# A nanobody against a VbhA antitoxin domain, mutant by mutant

Our starting design is a nanobody (VHH) modelled against an antitoxin VbhA domain-containing protein from Actinomycetes.

Target: MTPPLLIHPLAEVREQLSQVVSEFRAEGATAQPVVFGAHRKAEAVLLSYQAYREGYEAFQSLRRECDELLEQLSRYRAFAAALASVRAEGLEPPPDLIAQGERLVAGELTVDEAYEEALRRYRRQ

Starting nanobody: QVQLQESGGGVVGPGGSLRLACAFSGRDASKNSFAWFRQTPGEERDFVAAISPSGKWKSYGDFVEGRFTITRDNAKNTVNLQMNFLKPEDTADYYCAAQKFRNVFPEIKYWGQGTQVTVSS

The two are predicted to dock like this:
């Protein structure tokens, strides 16, 4: 994060708070934040409430994406370990089982869906 | 991106006046706060004045002591600094500046090339 260009004295923000809020109202989420503190040190920030809300929603969306990727990685590691174990015994998994495992790891298939697909395959016989 | 160009610097005697101008352009540049800073060789830039997007909120460095006035005209895309009662201590390069934010986070600082003000004794 680049340091703020403008850091306002606390007293100045106190005196002009209604103007600051009026500008937040007019600009909404695009309003520039106001950084301030004693002796122009960066101690606090005023934000429009809409900018605060939109920032939080964007953060939560990113967190969900990260959680999904970590889950996918965990499943990939488990699948890779299972393949390595089977191959260490001198066996080769069938191609359709490998393809199903890759779909499971990618999140294109849930554990329940994989189980139901296996049951259908078995029942066809 | 914001583009900034200063003009109006020069040489004046003590007690004289100058009016600096900063022409700005770029996407959403009129929504920025703008500031003037000054710098003497070998020193850090010193805050002179700032003005909010609407022009209703202004800030001045302590050394200004009521002698300078910042204004803006968004229709002409200019920010002006009226400097009165100039002192030899006001001799410096004067820079117009702005900063882009992404949401609430400060990003790129934009600086003009500067305009020299010399107050000769």
């Amino acid at each position: 994060m680049t340091p703020p260009l403008l850091i306002h004295p606390l007293a100045e923000v106190r005196e002009q708070l209604s103007q600051v809020v009026s500008e937040f109202r007019a600009e909404g989420a695009t309003a520039q934040p106001v950084v301030f503190g004693a002796h122009r040190k960066a101690e606090a920030v005023l934000l429009s409430y809409q900018a605060y809300r939109e920032g939080y929603e964007a953060f939560q969306s990113l967190r969900r994406e990260c959680d999904e990727l970590l889950e996918q990685l965990s499943r990939y590691r488990a699948f890779a370990a299972a393949l390595a174990s089977v191959r260490a015994e001198g066996l080769e998994p069938p191609p359709d089982l490998i393809a199903q495992g890759e779909r499971l790891v990618a999140g294109e298939l849930t554990v329940d869906e994989a189980y139901e697909e296996a049951l259908r395959r078995y029942r066809r016989q | 991106q914001v583009q900034l160009q200063e003009s109006g610097g020069g040489v004046v005697g003590p007690g004289g006046s100058l009016r600096l101008a900063c022409a700005f352009s770029g996407r959403d540049a009129s929504k920025n706060s703008f500031a003037w800073f000054r710098q003497t060789p070998g020193e850090e830039r010193d805050f002179v004045a700032a003005i909010s997007p609407s022009g209703k909120w202004k800030s001045y460095g302590d050394f200004v002591e009521g002698r300078f006035t910042i204004t803006r005209d968004n229709a002409k895309n200019t920010v002006n600094l009226q400097m009165n009662f100039l002192k030899p201590e006001d001799t410096a390069d004067y820079y117009c500046a702005a900063q882009k934010f992404r949401n609430v986070f400060p990003e790129i600082k934009y600086w003009g090339q500067g305009t020299q003000v010399t107050v000769s004794s």

Numbering runs sequentially along each chain, without an antibody scheme. All structures and binding outcomes here are computed, not measured.

The target's N-terminal segment lies against CDR3 and the framework, with its Leu5 and Leu6 meeting hydrophobic binder side chains. In CDR2, Trp57 packs on the target's His8, Val13, Gln16, Val20 and Val34, while Ser52 and Ser54 hydrogen-bond to Glu23 on a target helix. CDR1 reaches a target loop at Gln32.

Substitutions are always in the binder, and each mutant is built on the running best and compared with it.

## CDR3 and CDR2 along the target

What does Pro106Gly do to the interaction with the target?

Result: It tightens the predicted interaction. Pro106, in CDR3, packs on the target's Met1 and Pro4, whereas Gly106 forms a backbone-to-backbone hydrogen bond with its Leu6. Glycine has the amide hydrogen and flexibility that proline lacks, which may allow this pairing. The pose also shifts: binder Asp46 gains a salt bridge to the target's Arg40, and Trp57 loses its hydrogen bond to the target's Gln16. This mutant becomes the running best.

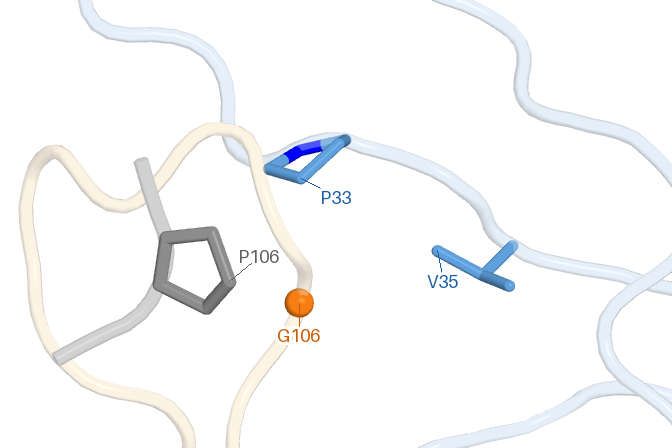
Pro106Gly near the target's Pro33 and Val35, with the old binder laid onto the new pose, the old side chain gray, the new residue orange and target residues blue. The close-ups each come from a single predicted structure, whose polar contacts are dashed; only those that persist from model to model count as bonds in the text.

Does the Ser59Ala/Ile108Gln variant enhance binding?

Result: No, predicted binding falls sharply. Ser59, in CDR2, hydrogen-bonds to the target's His8 and touches Glu12. Ile108, in CDR3, pairs backbones with the target's Pro4 and packs on Pro4, Leu5 and Leu6. The mutant has no reliable pose. Losing a hydroxyl or putting a polar amide against leucines could each be responsible.

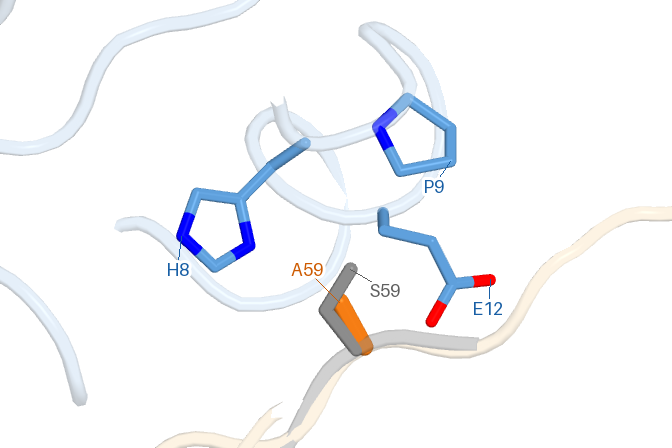
Ser59Ala beside the target's His8, Pro9 and Glu12, with the variant laid onto the earlier pose.

Does the binder bind better with Phe105Ala?

Result: No, it is predicted to bind worse. Phe105 in CDR3 only grazes the target's Leu5, Pro33 and Val35, yet the alanine mutant cannot be placed with confidence. Such light contacts don't explain the loss, though the ring may support the loop's shape.

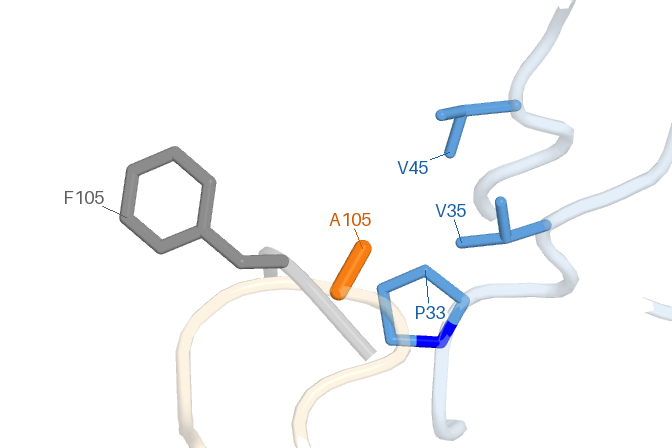
Phe105Ala with the target's Pro33, Val35 and Val45.

What does Ile108Ala do to the interaction?

Result: It loosens the modelled interaction greatly. Isoleucine covers the target's Pro4, Leu5 and Leu6, and with alanine no dependable pose emerges. A methyl group is probably too small for this hydrophobic patch, even though the backbone could still offer its hydrogen bond.

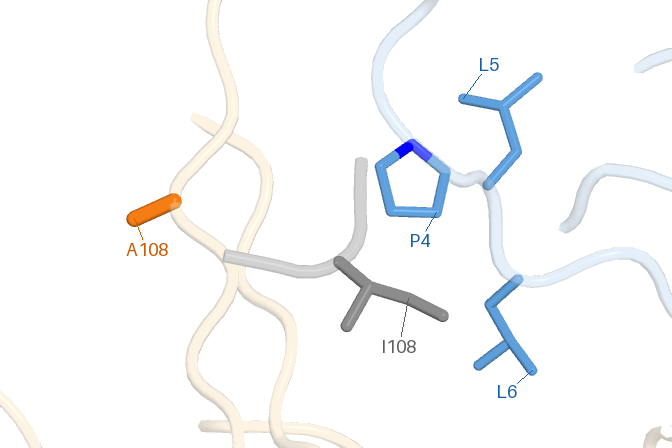
Ile108Ala by the target's Pro4, Leu5 and Leu6, with the variant laid onto the earlier pose.

Does the Ser52Lys variant enhance binding?

Result: No, it strongly reduces predicted binding. Ser52 in CDR2 hydrogen-bonds to the target's Glu23, while the lysine mutant has no convincing placement. A positive charge near glutamate looks attractive, but a long side chain probably cannot fit where serine makes its close contact.

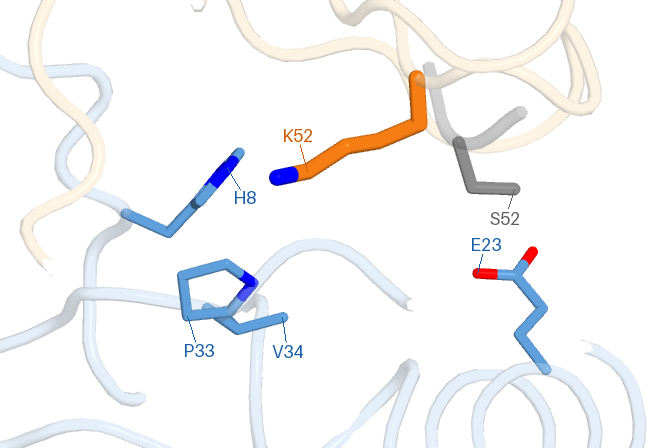
Ser52Lys with the target's His8, Glu23, Pro33 and Val34.

## The target's Gln32 loop and the surfaces around it

Does the binder bind better with Ser33Thr/Lys100Ala?

Result: Yes, the prediction is better. In CDR1, Thr33 keeps serine's hydrogen bonds to the target's Gln32 and adds packing on its Leu6, plausibly through the extra methyl group. In CDR3, Ala100 keeps lysine's backbone bond to Gln32. Binder Gln99 also gains a hydrogen bond to the backbone of the target's Pro33. Neither substitution can take sole credit, and both are carried forward.

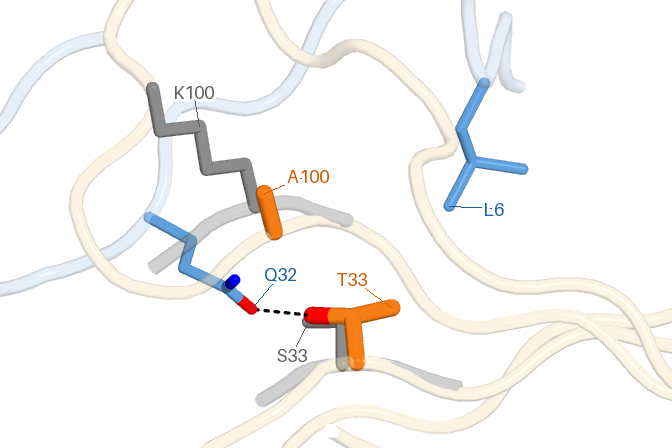
Ser33Thr/Lys100Ala with the target's Leu6 and Gln32.

What does Pro53Gln do to the interaction?

Result: It strengthens the computed interaction. Pro53 in CDR2 simply rests on the target's Glu23. Gln53 bonds to Glu23 through its backbone, packs on the target's Glu27, Ala31 and Gln32, and hydrogen-bonds to the backbone of Thr30 and Gln32. A freed backbone NH and a long polar side chain seem to suit this junction of helix and loop. Although binder Thr33 loses its new packing, this is now the running best.

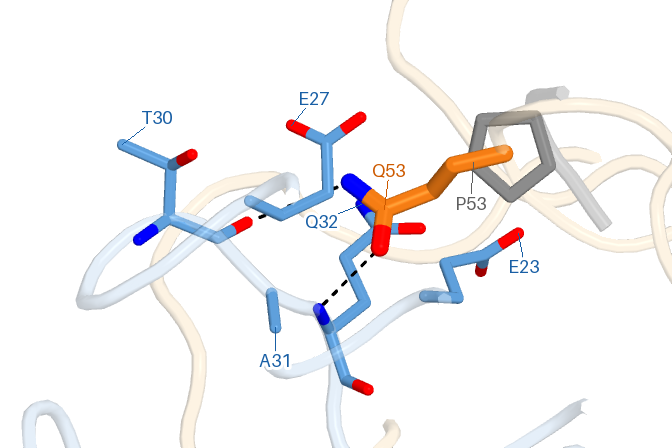
Pro53Gln among the target's Glu23, Glu27, Thr30, Ala31 and Gln32.

Does the Ile108Val variant enhance binding?

Result: No, predicted binding is essentially unaltered. Valine keeps the backbone bond to the target's Pro4 and the packing on Leu6, giving up Leu5. Set beside the alanine mutant, this suggests that a branched hydrophobic side chain is enough. Ile108 stays.

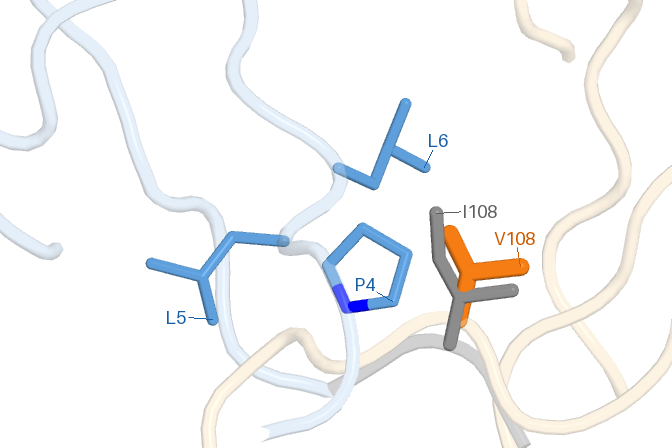
Ile108Val with the target's Pro4, Leu5 and Leu6.

Does the binder bind better with Phe101Tyr?

Result: No, it is predicted to bind about the same. Either ring at this CDR3 position packs on the target's Thr30, and the added hydroxyl finds no partner. Phe101 stays.

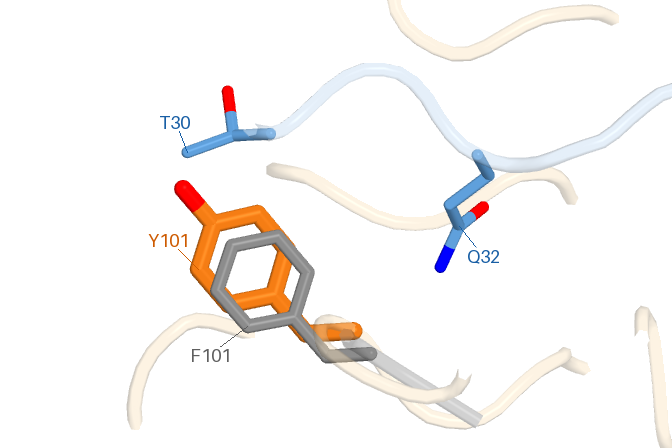
Phe101Tyr near the target's Thr30 and Gln32.

What does Lys58Arg do to the interaction?

Result: Nothing notable; the modelled interaction holds. This CDR2 residue bonds to the target's Gln16 through its backbone, which lysine and arginine share. The substitution is not kept.

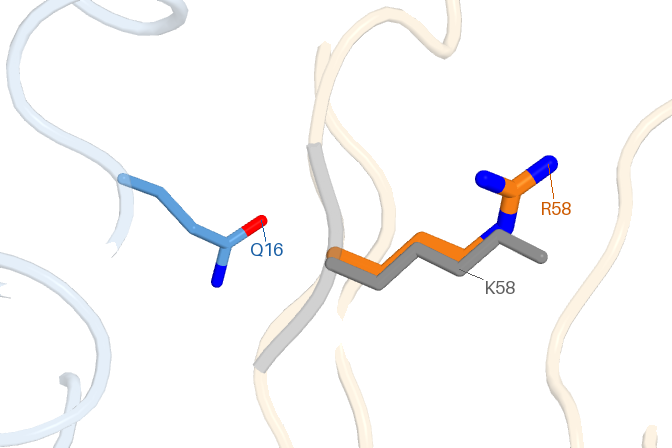
Lys58Arg with the target's Gln16.

Does the Asn32Tyr variant enhance binding?

Result: No, predicted binding drops steeply. The binder's Asn32, in CDR1, hydrogen-bonds to the target's Gln32, but tyrosine makes no lasting contact. The pose shifts, binder Thr33 loses its own bonds to Gln32, and binder Phe37 leaves the target's Leu6. The bulky ring appears to disrupt a compact polar network.

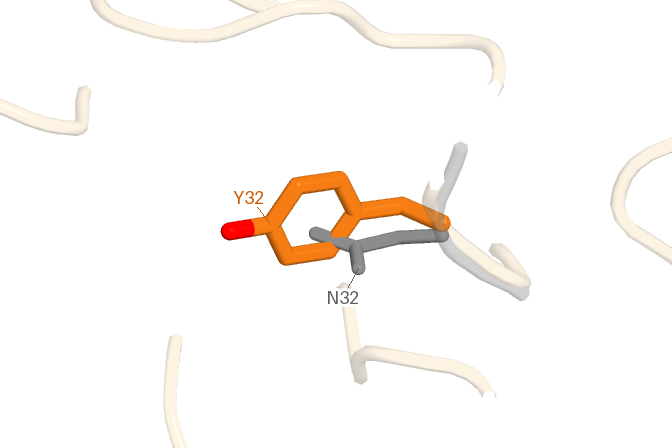
Asn32Tyr with the old binder laid onto the new pose and no target residue close enough to draw.

Does the binder bind better with Asn32Asp?

Result: No, the prediction is about the same. Aspartate is close to asparagine in size and keeps the hydrogen bond to the target's Gln32. Shape and hydrogen bonding seem to matter more here than charge. Asn32 stays.

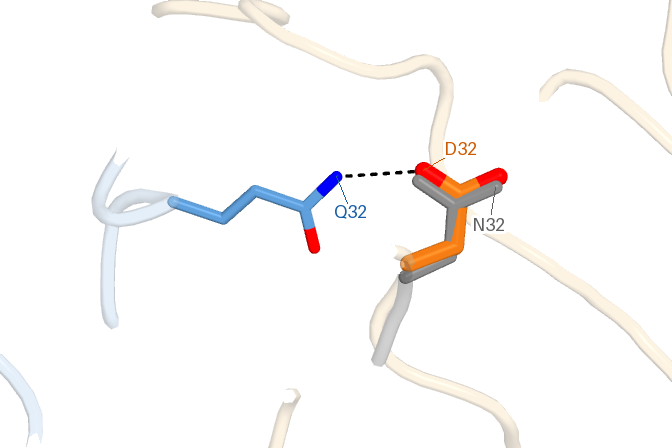
Asn32Asp with the target's Gln32.

## The target's N-terminal segment, helices and Pro33

What does Glu107Leu do to the interaction?

Result: Very little; the predicted interaction holds. Glu107 in CDR3 packs on the target's Pro3 and Leu5, and leucine touches only Leu5. A more hydrophobic side chain brings no evident benefit, so Glu107 stays.

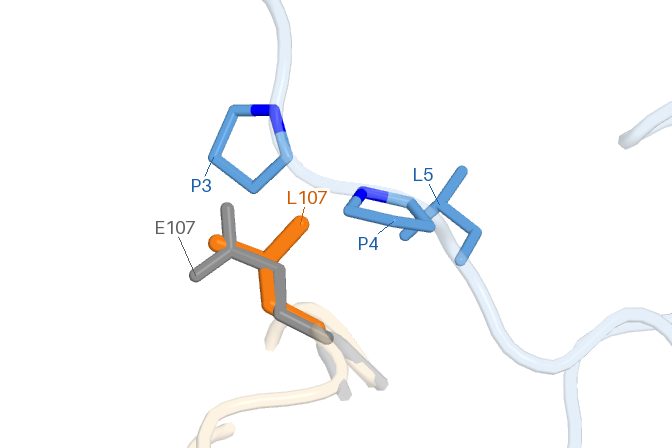
Glu107Leu with the target's Pro3, Pro4 and Leu5.

Does the Asn32Trp/Trp57Ser/Asn103Gln variant enhance binding?

Result: No, it greatly reduces predicted binding. The binder adopts a different pose, in which Trp32 lacks asparagine's bond to the target's Gln32. Ser57 touches the target's Pro9 in place of tryptophan's broad contact with His8, Gln16, Gln19, Val20 and Val34. In CDR3, Gln103 pairs backbones with the target's Pro33, which asparagine only skims. Bulk at position 32 and the missing ring at 57 are both plausible causes, but this mutant cannot separate them.

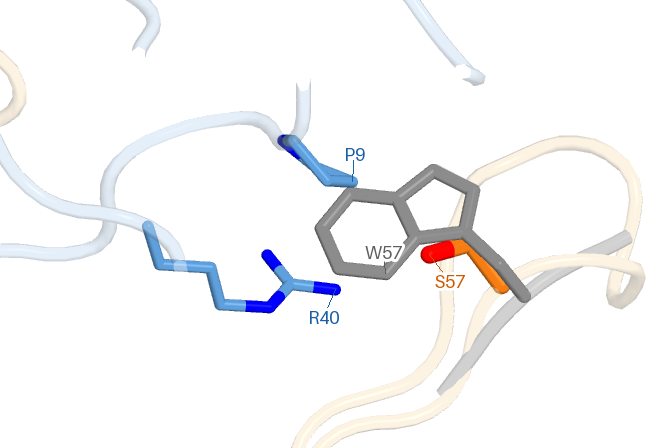
Trp57Ser with the target's Pro9 and Arg40, the old binder laid onto the new pose.

Does the binder bind better with Gln99Gly/Asn103Ile?

Result: No, it is expected to bind far worse. Gln99 in CDR3 packs on the target's Leu6, while Asn103 lies lightly against its Pro33. The mutant has no trustworthy pose. Glycine removes that packing and may loosen the loop, though isoleucine could also contribute.

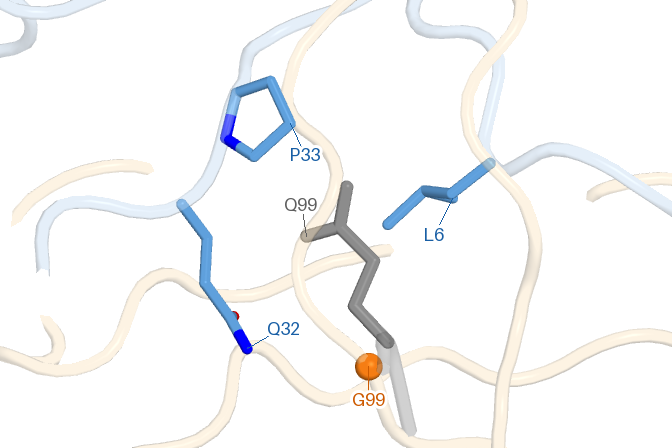
Gln99Gly by the target's Leu6, Gln32 and Pro33, with the variant laid onto the earlier pose.

What does Phe105Tyr do to the interaction?

Result: The computed interaction barely changes. Tyrosine brushes the target's Leu5, Pro33 and Val35 just as phenylalanine does. Since alanine fares worse, the ring itself may be what counts. Phe105 stays.

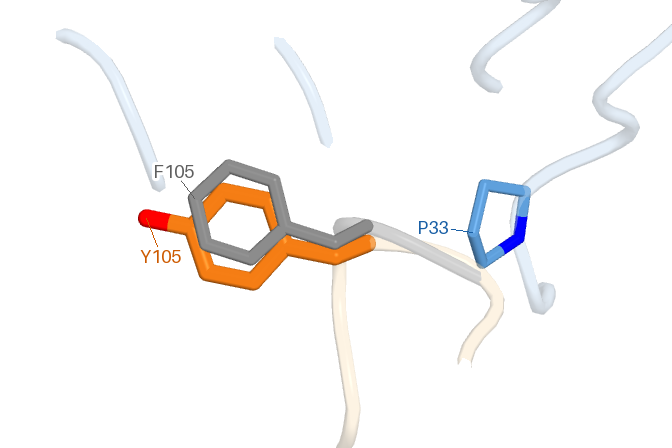
Phe105Tyr near the target's Pro33.

Does the Ser54Arg/Lys56Leu/Lys109His variant enhance binding?

Result: Yes, it enhances predicted binding. In CDR2, Arg54 gives up serine's side-chain bond to the target's Glu23 but keeps the backbone one. It also lies along the target helix, bonding to the backbone of Ala26 and forming a salt bridge with Glu27. Leu56 replaces lysine's hydrogen bond to the target's Ser22 with packing, and still touches Glu23. In CDR3, His109 rests on the target's Pro3, where lysine has no stable contact. Arginine suits this acidic surface, but its share of the gain is unknown. All three substitutions join the running best.

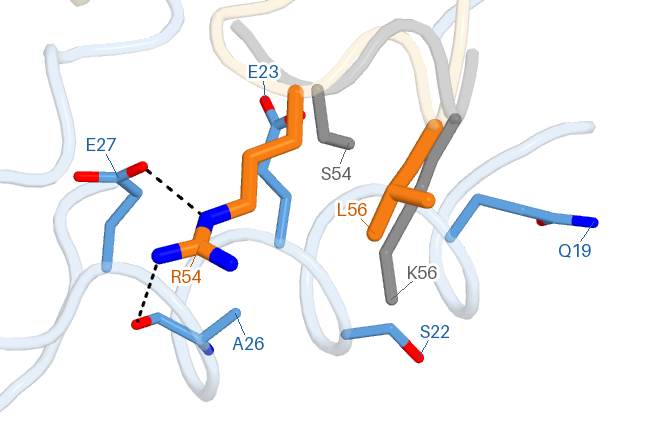
Ser54Arg/Lys56Leu along the target's Gln19, Ser22, Glu23, Ala26 and Glu27.

Does the binder bind better with Val104Arg?

Result: No, modelled binding is about the same. Val104 in CDR3 hardly reaches the target's Pro33, whereas arginine bonds to the backbone of the target's Ala51 and forms a salt bridge with its Glu54. Meanwhile, binder Trp57 loses contact with the target's Val13, and binder His109 with Pro3. These losses may offset the gains, and Val104 stays.

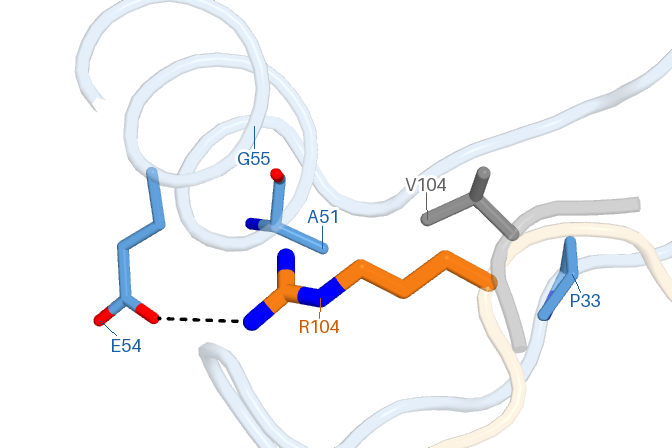
Val104Arg with the target's Pro33, Ala51, Glu54 and Gly55.

## The final design

The best design overall carries Ser33Thr/Pro53Gln/Ser54Arg/Lys56Leu/Lys100Ala/Pro106Gly/Lys109His. It is predicted to bind far better than the start, though confidence in its interface is only moderate.

Final nanobody: QVQLQESGGGVVGPGGSLRLACAFSGRDASKNTFAWFRQTPGEERDFVAAISQRGLWKSYGDFVEGRFTITRDNAKNTVNLQMNFLKPEDTADYYCAAQAFRNVFGEIHYWGQGTQVTVSS

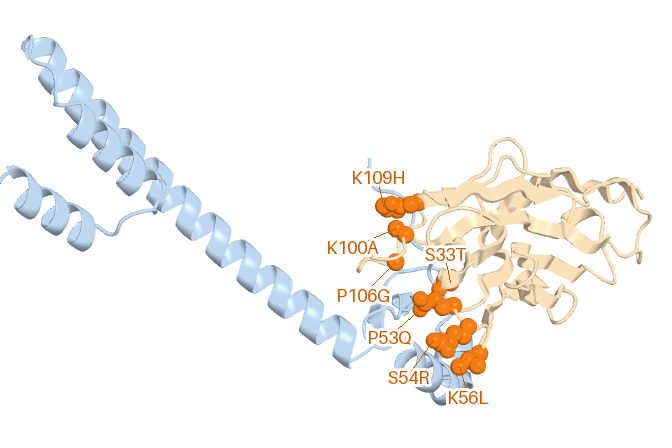
The final complex, with the target pale blue, the binder pale orange and side chains that differ from the start as orange spheres.

## What this target wants

Along the target's Pro4, Leu5 and Leu6, the predictions favor backbone pairing supported by hydrophobic packing. That means glycine over proline at binder position 106, isoleucine or valine at 108, and an aromatic ring nearby at 105. Binder Phe37, Phe47 and Gln99 help cover the target's Leu6.

At the target's Gln32, they favor compact polar partners: asparagine or aspartate at binder position 32, with threonine at 33 in the best design. Around the target's Glu23 and Glu27, they favor small Ser52 and far-reaching Gln53 on the binder. Arg54 and Leu56 fit there too, though they are tested only as part of a group. Binder Trp57 and Ser59 anchor the patch around the target's His8 and look worth keeping, although neither is changed alone.

The predictions argue against bulky rings at binder position 32, lysine at 52, and alanine at 105 or 108. They also give little reason to add charge for its own sake, since even a new salt bridge can leave modelled binding unchanged.